Interviewer: The target is a DUF4873 domain-containing protein from Nocardia: MRQPDADYLGPAVVVLGDREFAVRVRLRGHRQPIDGIYRWYGRVDPDSALDAAAGNRKQRVELRTTEGAANAILGDRDFWGRLRLVGHSAPPYRISTADDLDARMTR

The starting nanobody, numbered sequentially along its chain, is: QWQLVESGGGLVQAGGSLRLSCTASGFTFSTRDFGWYRQTAGNEREWVAFITTTGSTTYADSVKGRFTISRDNAKNTVYLQMNSLKPEDTAVYYCATLVRSGRRLSPYWGQGTPVTVSS

Predicted structure:
Amino acid sequence: MRQPDADYLGPAVVVLGDREFAVRVRLRGHRQPIDGIYRWYGRVDPDSALDAAAGNRKQRVELRTTEGAANAILGDRDFWGRLRLVGHSAPPYRISTADDLDARMTR
Amino acid sequence: QWQLVESGGGLVQAGGSLRLSCTASGFTFSTRDFGWYRQTAGNEREWVAFITTTGSTTYADSVKGRFTISRDNAKNTVYLQMNSLKPEDTAVYYCATLVRSGRRLSPYWGQGTPVTVSS
């Protein structure tokens, strides 16, 4: 079930190099009107192990949710220490039927 | 063939404890992540707890501090220790591992073990 302000809310695994971190994530996305590319982003609930491993640099990660996997950039902490996730194209969660049809047509 | 068999469910009074087990066979256990989910009549399955191959864990807010997921790779078994149980925890509990096909992941479910918490 989707929350009003998220397309995915739930468990995920952040894969950073050969390390894995079980976290909770809140993700949202939309198709950009200018280029038609689906872009998605969100936040990781605070996690001290992931925070230490991420350090002060943006990191390329794989994000696995219960619905899918995608590559992302992890970085940019907010005040509460929540790391940002940013990605594009196929998100790591299921999208609406209309968006799914567009993805099949463009791939 | 893959099997996940849950056990340990039953009837318990509010405030009580139960330990659920999920024994796996037919695939390599130690290389897979596992989760516990629960389902009430008329609703979708709700995620409860998750554990990685290396023992990293995360929990739904509704159970954090009361439930503990753990694993024993030698016994091919995942556990859910449920303490301070509430009537709202009444559900059929399922363990699952994720099956990957390309970029999609979906749960492979056990058969479930019912838990009833009476007030």

All structures and binding effects here are computed and would need confirming by experiment.

How should Leu105→Met, in the binder's CDR3, rank against the starting design?

Designer: About level in predicted binding, so the start remains the incumbent. Both residues touch target Glu67 and Gly68 and share a backbone hydrogen bond with Glu67. Methionine gives up leucine's contact with target Arg64, apparently at little cost.

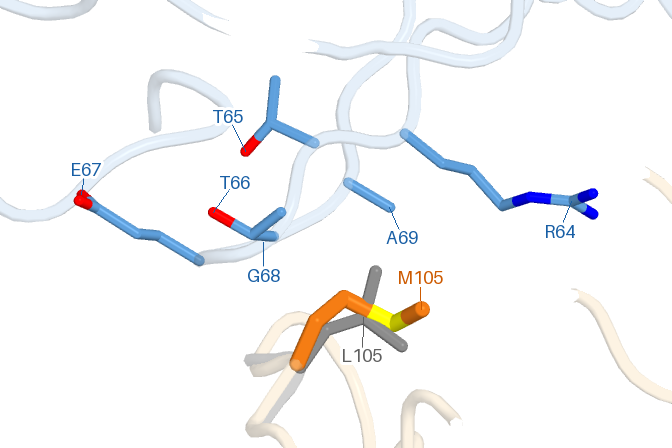
Leu105→Met beside target Arg64 through Ala69, with the old side chain gray, the new one orange and target residues blue. Each close-up shows one of several predicted models, with close polar atoms joined by dashes; only those that persist from model to model count as bonds in the text.

Interviewer: Is the CDR3 variant Arg100→Phe a stronger binder?

Designer: No, it is predicted to be far weaker. Arginine forms a salt bridge with target Glu62, which an uncharged ring cannot replace. The variant has no reliable pose, so its contacts are unknown.

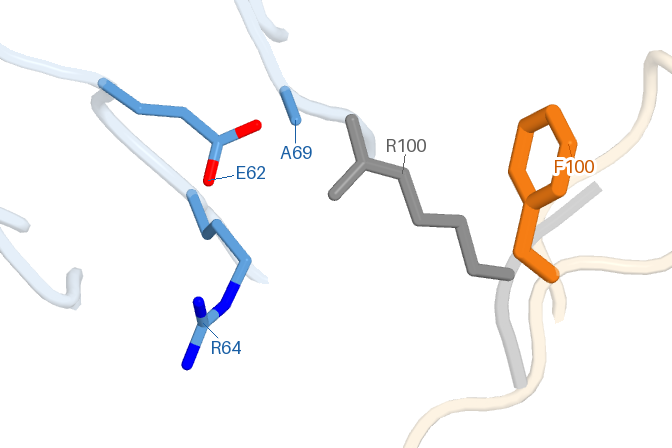
Arg100→Phe laid onto the earlier pose, near target Glu62, Arg64 and Ala69.

Interviewer: Which better describes Ser56→Tyr in CDR2, stronger or weaker?

Designer: Far weaker, by prediction. Serine lies against target Ala22 and hydrogen-bonds to its backbone. Tyrosine may be too large for that close approach, though the variant cannot be placed with confidence.

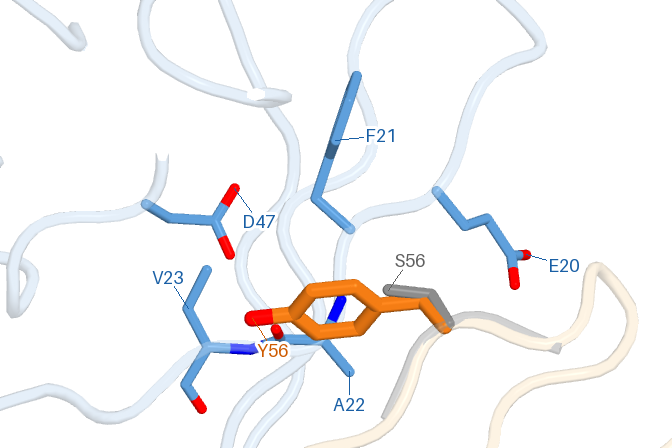
Ser56→Tyr laid onto the earlier pose, near target Glu20 through Val23.

Interviewer: Where does Leu98→Ile in CDR3 rank?

Designer: Below the incumbent in predicted binding. Either side chain touches target Thr66, but binder Arg100 loses its salt bridge to target Glu62, and binder Arg103 loses its backbone hydrogen bond to target Ala69 and its contact with Ala90. Branching nearer the backbone may shift the loop.

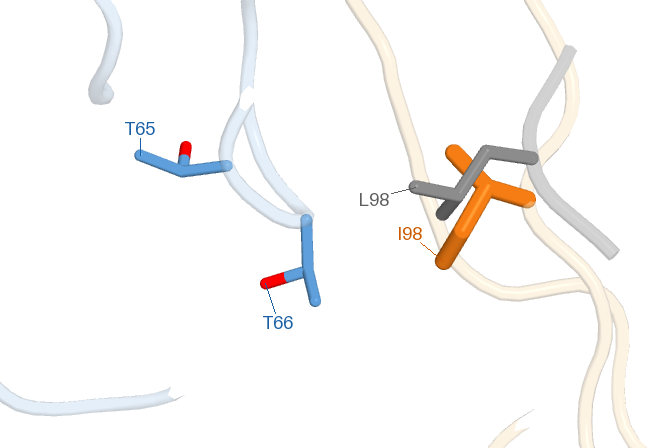
Leu98→Ile beside target Thr65 and Thr66.

Interviewer: Does Arg100→Lys make the binder stronger?

Designer: No, it is computed to be far weaker, with no dependable pose. Lysine keeps the positive charge, so charge alone seems insufficient. Pairing with target Glu62 may depend on arginine's reach and broad guanidinium group.

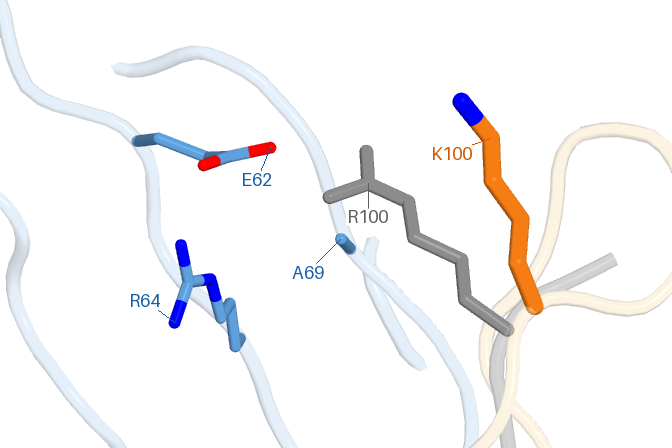
Arg100→Lys near target Glu62, Arg64 and Ala69.

Interviewer: Is the CDR2 variant Thr52→Phe stronger or weaker?

Designer: Much weaker, as modelled. Threonine fits against target Val13 and Ala22, on the strand surface. A phenyl ring could crowd that spot, but no trustworthy pose emerges to show it.

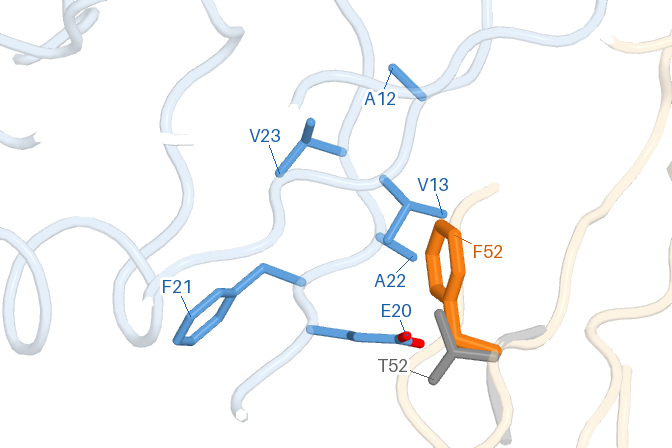
Thr52→Phe laid onto the earlier pose, near target Val13, Glu20 and Ala22.

Interviewer: How should the binder's Leu105→His be ranked?

Designer: Far below the incumbent in predicted binding, and its placement is uncertain. Leucine rests against target Arg64, Glu67 and Gly68. A rigid, polar ring may suit that surface less well than an aliphatic chain.

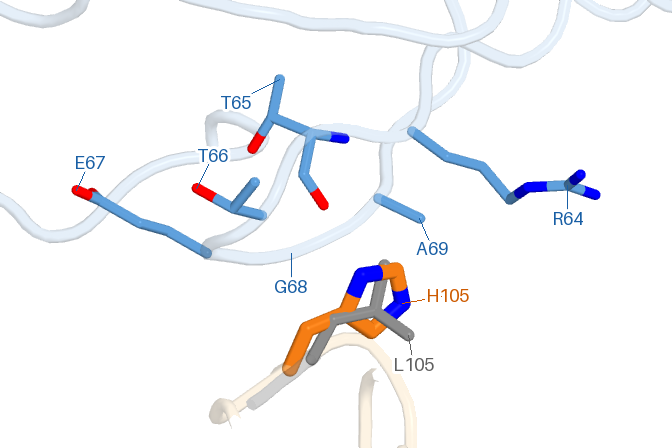
Leu105→His beside target Arg64 through Ala69.

Interviewer: Is Arg104→Lys, in CDR3, a stronger binder?

Designer: No, it is expected to be far weaker, with no convincing pose. The original arginine sits near the like charge of target Arg94, and lysine is also positive. The contacts don't explain so large a loss.

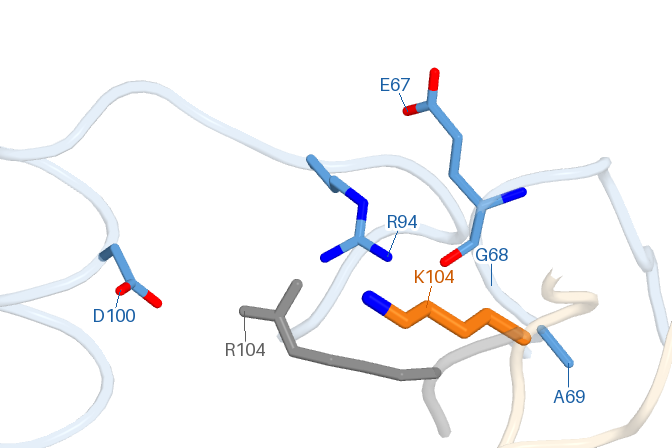
Arg104→Lys laid onto the earlier pose, near target Glu67, Arg94 and Asp100.

Interviewer: Does Ser56→Asn strengthen or weaken the binder?

Designer: It greatly weakens predicted binding and leaves the pose unresolved. Asparagine can form hydrogen bonds, yet it fares like tyrosine. That suggests serine's small size matters for reaching the backbone of target Ala22.

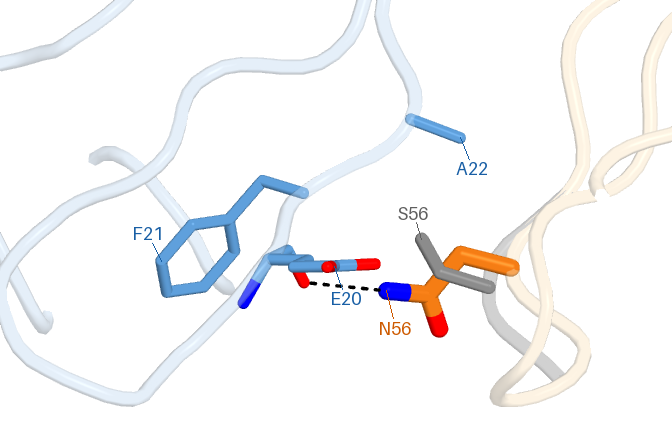
Ser56→Asn beside target Glu20, Phe21 and Ala22.

Interviewer: Where does Pro107→Leu in CDR3 rank?

Designer: Above the incumbent in predicted binding, so it is carried forward. Proline only grazes target Thr66, whereas leucine settles against it. Better packing or a freer backbone may account for the gain, which comes even though binder Arg100 loses its salt bridge to target Glu62.

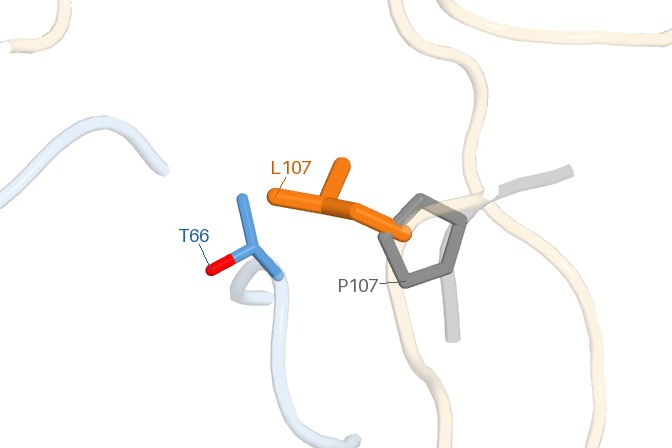
Pro107→Leu beside target Thr66.

Interviewer: Is the binder stronger with Arg104→Glu?

Designer: No, it is predicted to be weaker. Reversing the charge removes a possible repulsion from target Arg94, but the incumbent's arginine also lies against that residue, and glutamate hardly reaches it. Together with the lysine result, this suggests that arginine's shape matters here.

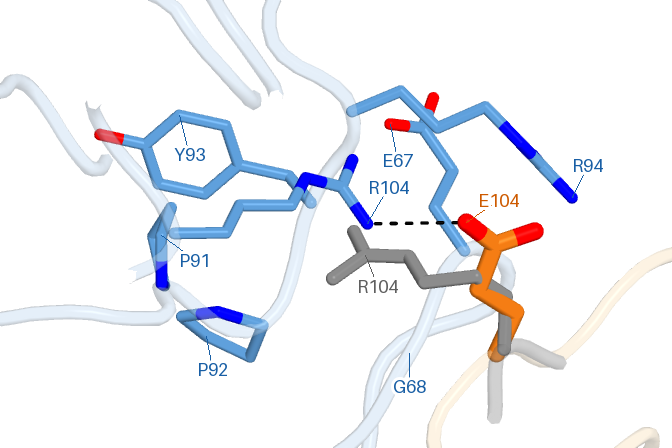
Binder Arg104→Glu near target Glu67, Gly68 and Pro91 through Arg94.

Interviewer: With Leu107 now in the binder, is Leu105→Met stronger or weaker?

Designer: Stronger, by prediction, and it becomes the incumbent. Methionine keeps the backbone hydrogen bond to target Glu67, trades contact with Arg64 for Ala69, and loses a backbone hydrogen bond to Arg94. Binder Arg100 regains target Glu62, and binder Thr52 reaches target Glu20. Binder Asp33 loses its salt bridge to target Arg64, while binder Arg104 no longer sits near target Arg94. The same edit is neutral in the starting design, so its value seems to depend on the surrounding loop.

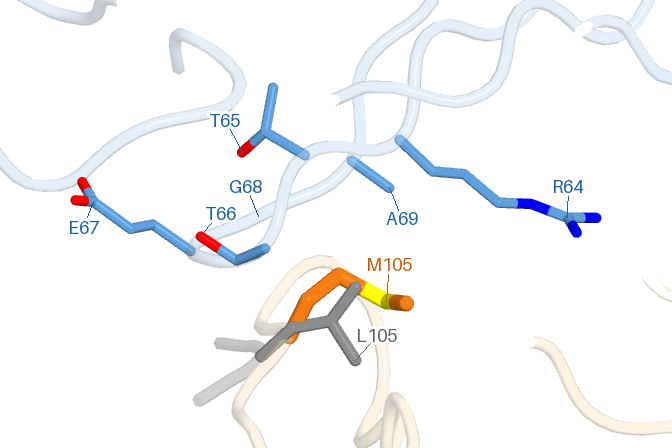
Leu105→Met beside target Arg64 through Ala69.

Interviewer: How do Phe50→Val in CDR2 and Leu98→Met in CDR3 rank together?

Designer: Far below the incumbent in computed binding, without a credible pose. Phenylalanine covers target Pro11 and Val13, and leucine meets target Thr66. Valine may leave that hydrophobic patch underfilled, but neither edit can be blamed alone.

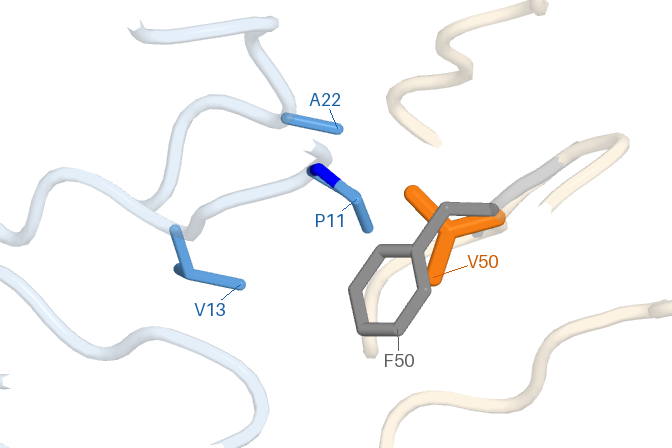
Phe50→Val laid onto the earlier pose, near target Pro11, Val13 and Ala22.

Interviewer: Does Met105→Tyr give a stronger binder?

Designer: No, a weaker one, as modelled. Tyrosine keeps the backbone bond to target Glu67, adds one to Arg94, and touches Thr66 instead of Ala69. Binder Arg100, Thr52 and Ser56 lose their respective contacts with target Glu62, Glu20 and Phe21, and binder Arg104 again approaches target Arg94. As with histidine, a ring may seat poorly here.

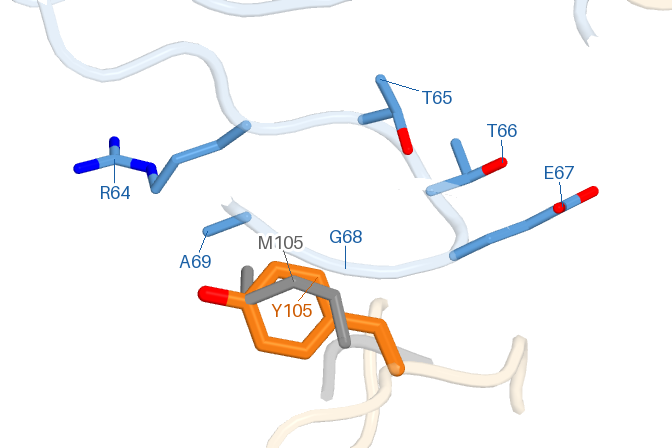
Met105→Tyr beside target Arg64 through Ala69.

Interviewer: Which describes Arg103→Asn in CDR3, stronger or weaker?

Designer: Neither; predicted binding is about the same, and the incumbent stays. The hydrogen bond to target Ala69 joins two backbones and survives the edit, which probably explains the tolerance. Binder Arg104 also comes near target Arg94, without an evident penalty.

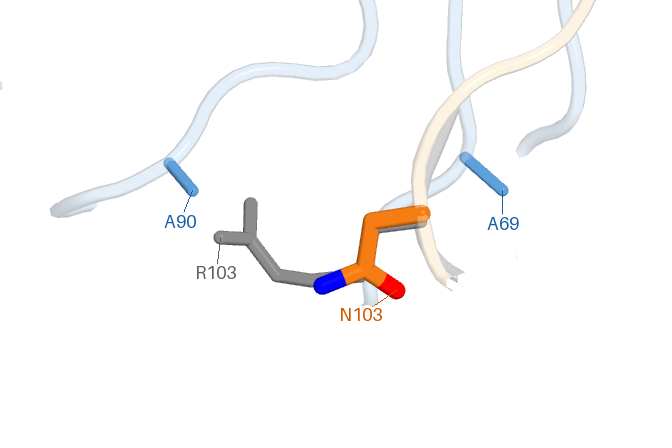
Arg103→Asn near target Ala69 and Ala90.

Interviewer: How should the binder's Arg100→Gln be ranked?

Designer: Below the incumbent in predicted binding. Glutamine avoids the like charge of target Arg64, but loses the Glu62 salt bridge and finds no lasting partner. Binder Met105 also shifts from target Ala69 toward Thr66. Polarity alone seems a poor substitute for arginine.

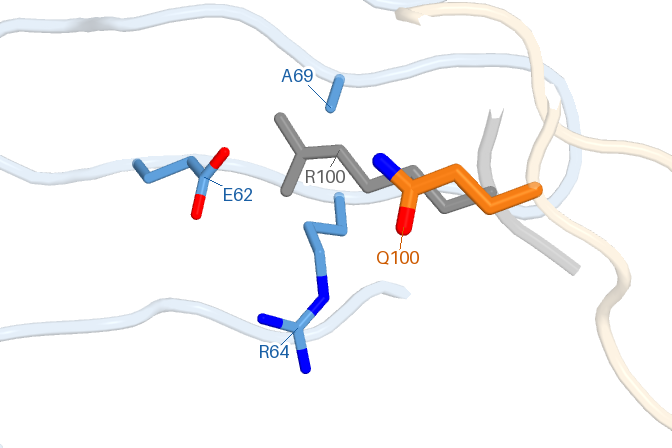
Arg100→Gln near target Glu62, Arg64 and Ala69.

Interviewer: Is Thr58→Val in CDR2 a stronger binder?

Designer: Yes, it is predicted to be stronger, and the edit is kept. Valine replaces a hydroxyl with a methyl, retains contact with target Ala22 and Val23, and adds Arg24. This strand may prefer a nonpolar neighbor of that size. Elsewhere, binder Met105 gains target Thr66, while binder Thr52 and Ser56 let go of target Glu20 and Phe21.

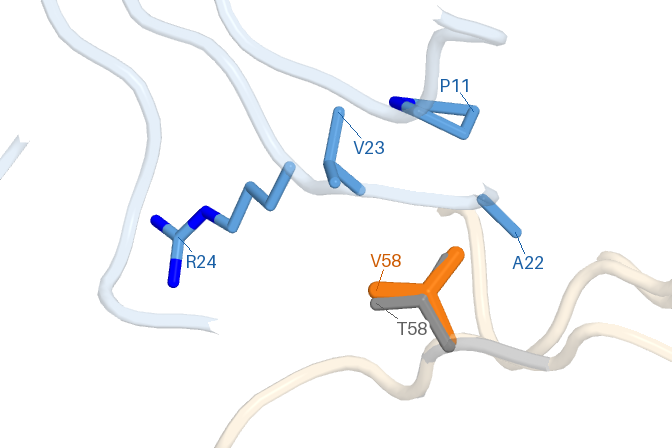
Thr58→Val beside target Pro11, Ala22, Val23 and Arg24.

Interviewer: Is the variant combining Asp33→Tyr in CDR1 with Leu98→Thr in CDR3 stronger or weaker?

Designer: Stronger, by prediction, so both edits are kept. Aspartate puts a negative charge near target Glu20. Tyrosine instead hydrogen-bonds to target Glu20 and Arg64 and lies against both, as well as Val13. Threonine gives up leucine's contact with target Thr66 and makes no consistent replacement. The contacts point toward tyrosine as the source of the gain, but no variant separates the two edits.

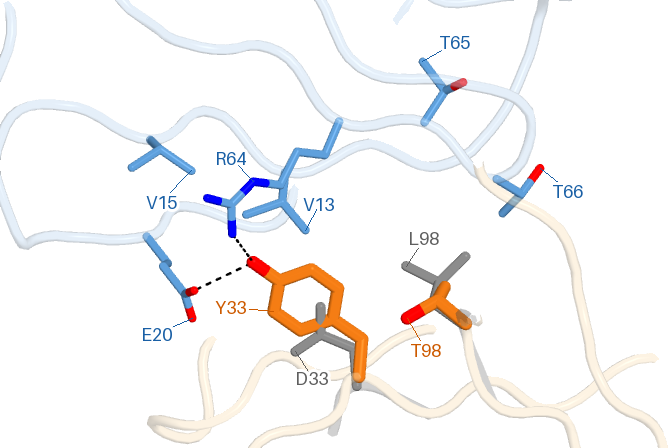
Asp33→Tyr and Leu98→Thr near target Val13, Glu20, Arg64 and Thr66.

Interviewer: Which design is best overall?

Designer: The one carrying Asp33→Tyr, Thr58→Val, Leu98→Thr, Leu105→Met and Pro107→Leu. It is predicted to bind far better than the start, and its interface is modelled with confidence.

Its sequence is: QWQLVESGGGLVQAGGSLRLSCTASGFTFSTRYFGWYRQTAGNEREWVAFITTTGSTVYADSVKGRFTISRDNAKNTVYLQMNSLKPEDTAVYYCATTVRSGRRMSLYWGQGTPVTVSS

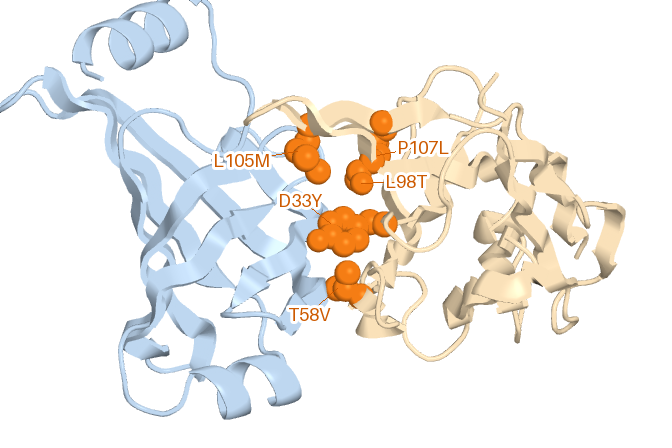
The final complex, with the target pale blue, the binder pale orange and side chains that differ from the start as orange spheres.

Interviewer: What does this target want from a binder?

Designer: Along the target's strands, the predictions favor close, largely nonpolar packing. The binder's framework Trp47 and CDR2 Phe50 cover target Pro11, with Phe50 also on Val13, and binder Val58 lies along target Ala22 to Arg24. Small hydroxyl side chains suit binder positions 52 and 56. Polar partners complete this face: binder Tyr33 links target Glu20 and Arg64, binder Thr53 also hydrogen-bonds to Glu20, and framework Asp61 pairs with target Arg24.

In CDR3, they favor Arg100 opposite target Glu62, and Leu107 with a flexible Met105 against the target loop from Thr66 to Gly68. Binder positions 103 and 105 supply backbone hydrogen bonds to target Ala69 and Glu67. Arginine is also preferred at binder position 104, for unclear reasons.

They disfavor a bulky ring at binder position 52, larger side chains at 56, rings at 105, and replacing Arg100 or Arg104, even with lysine. Positions 98 and 105 are best judged in context, since modest edits there alter predicted contacts elsewhere in the loop.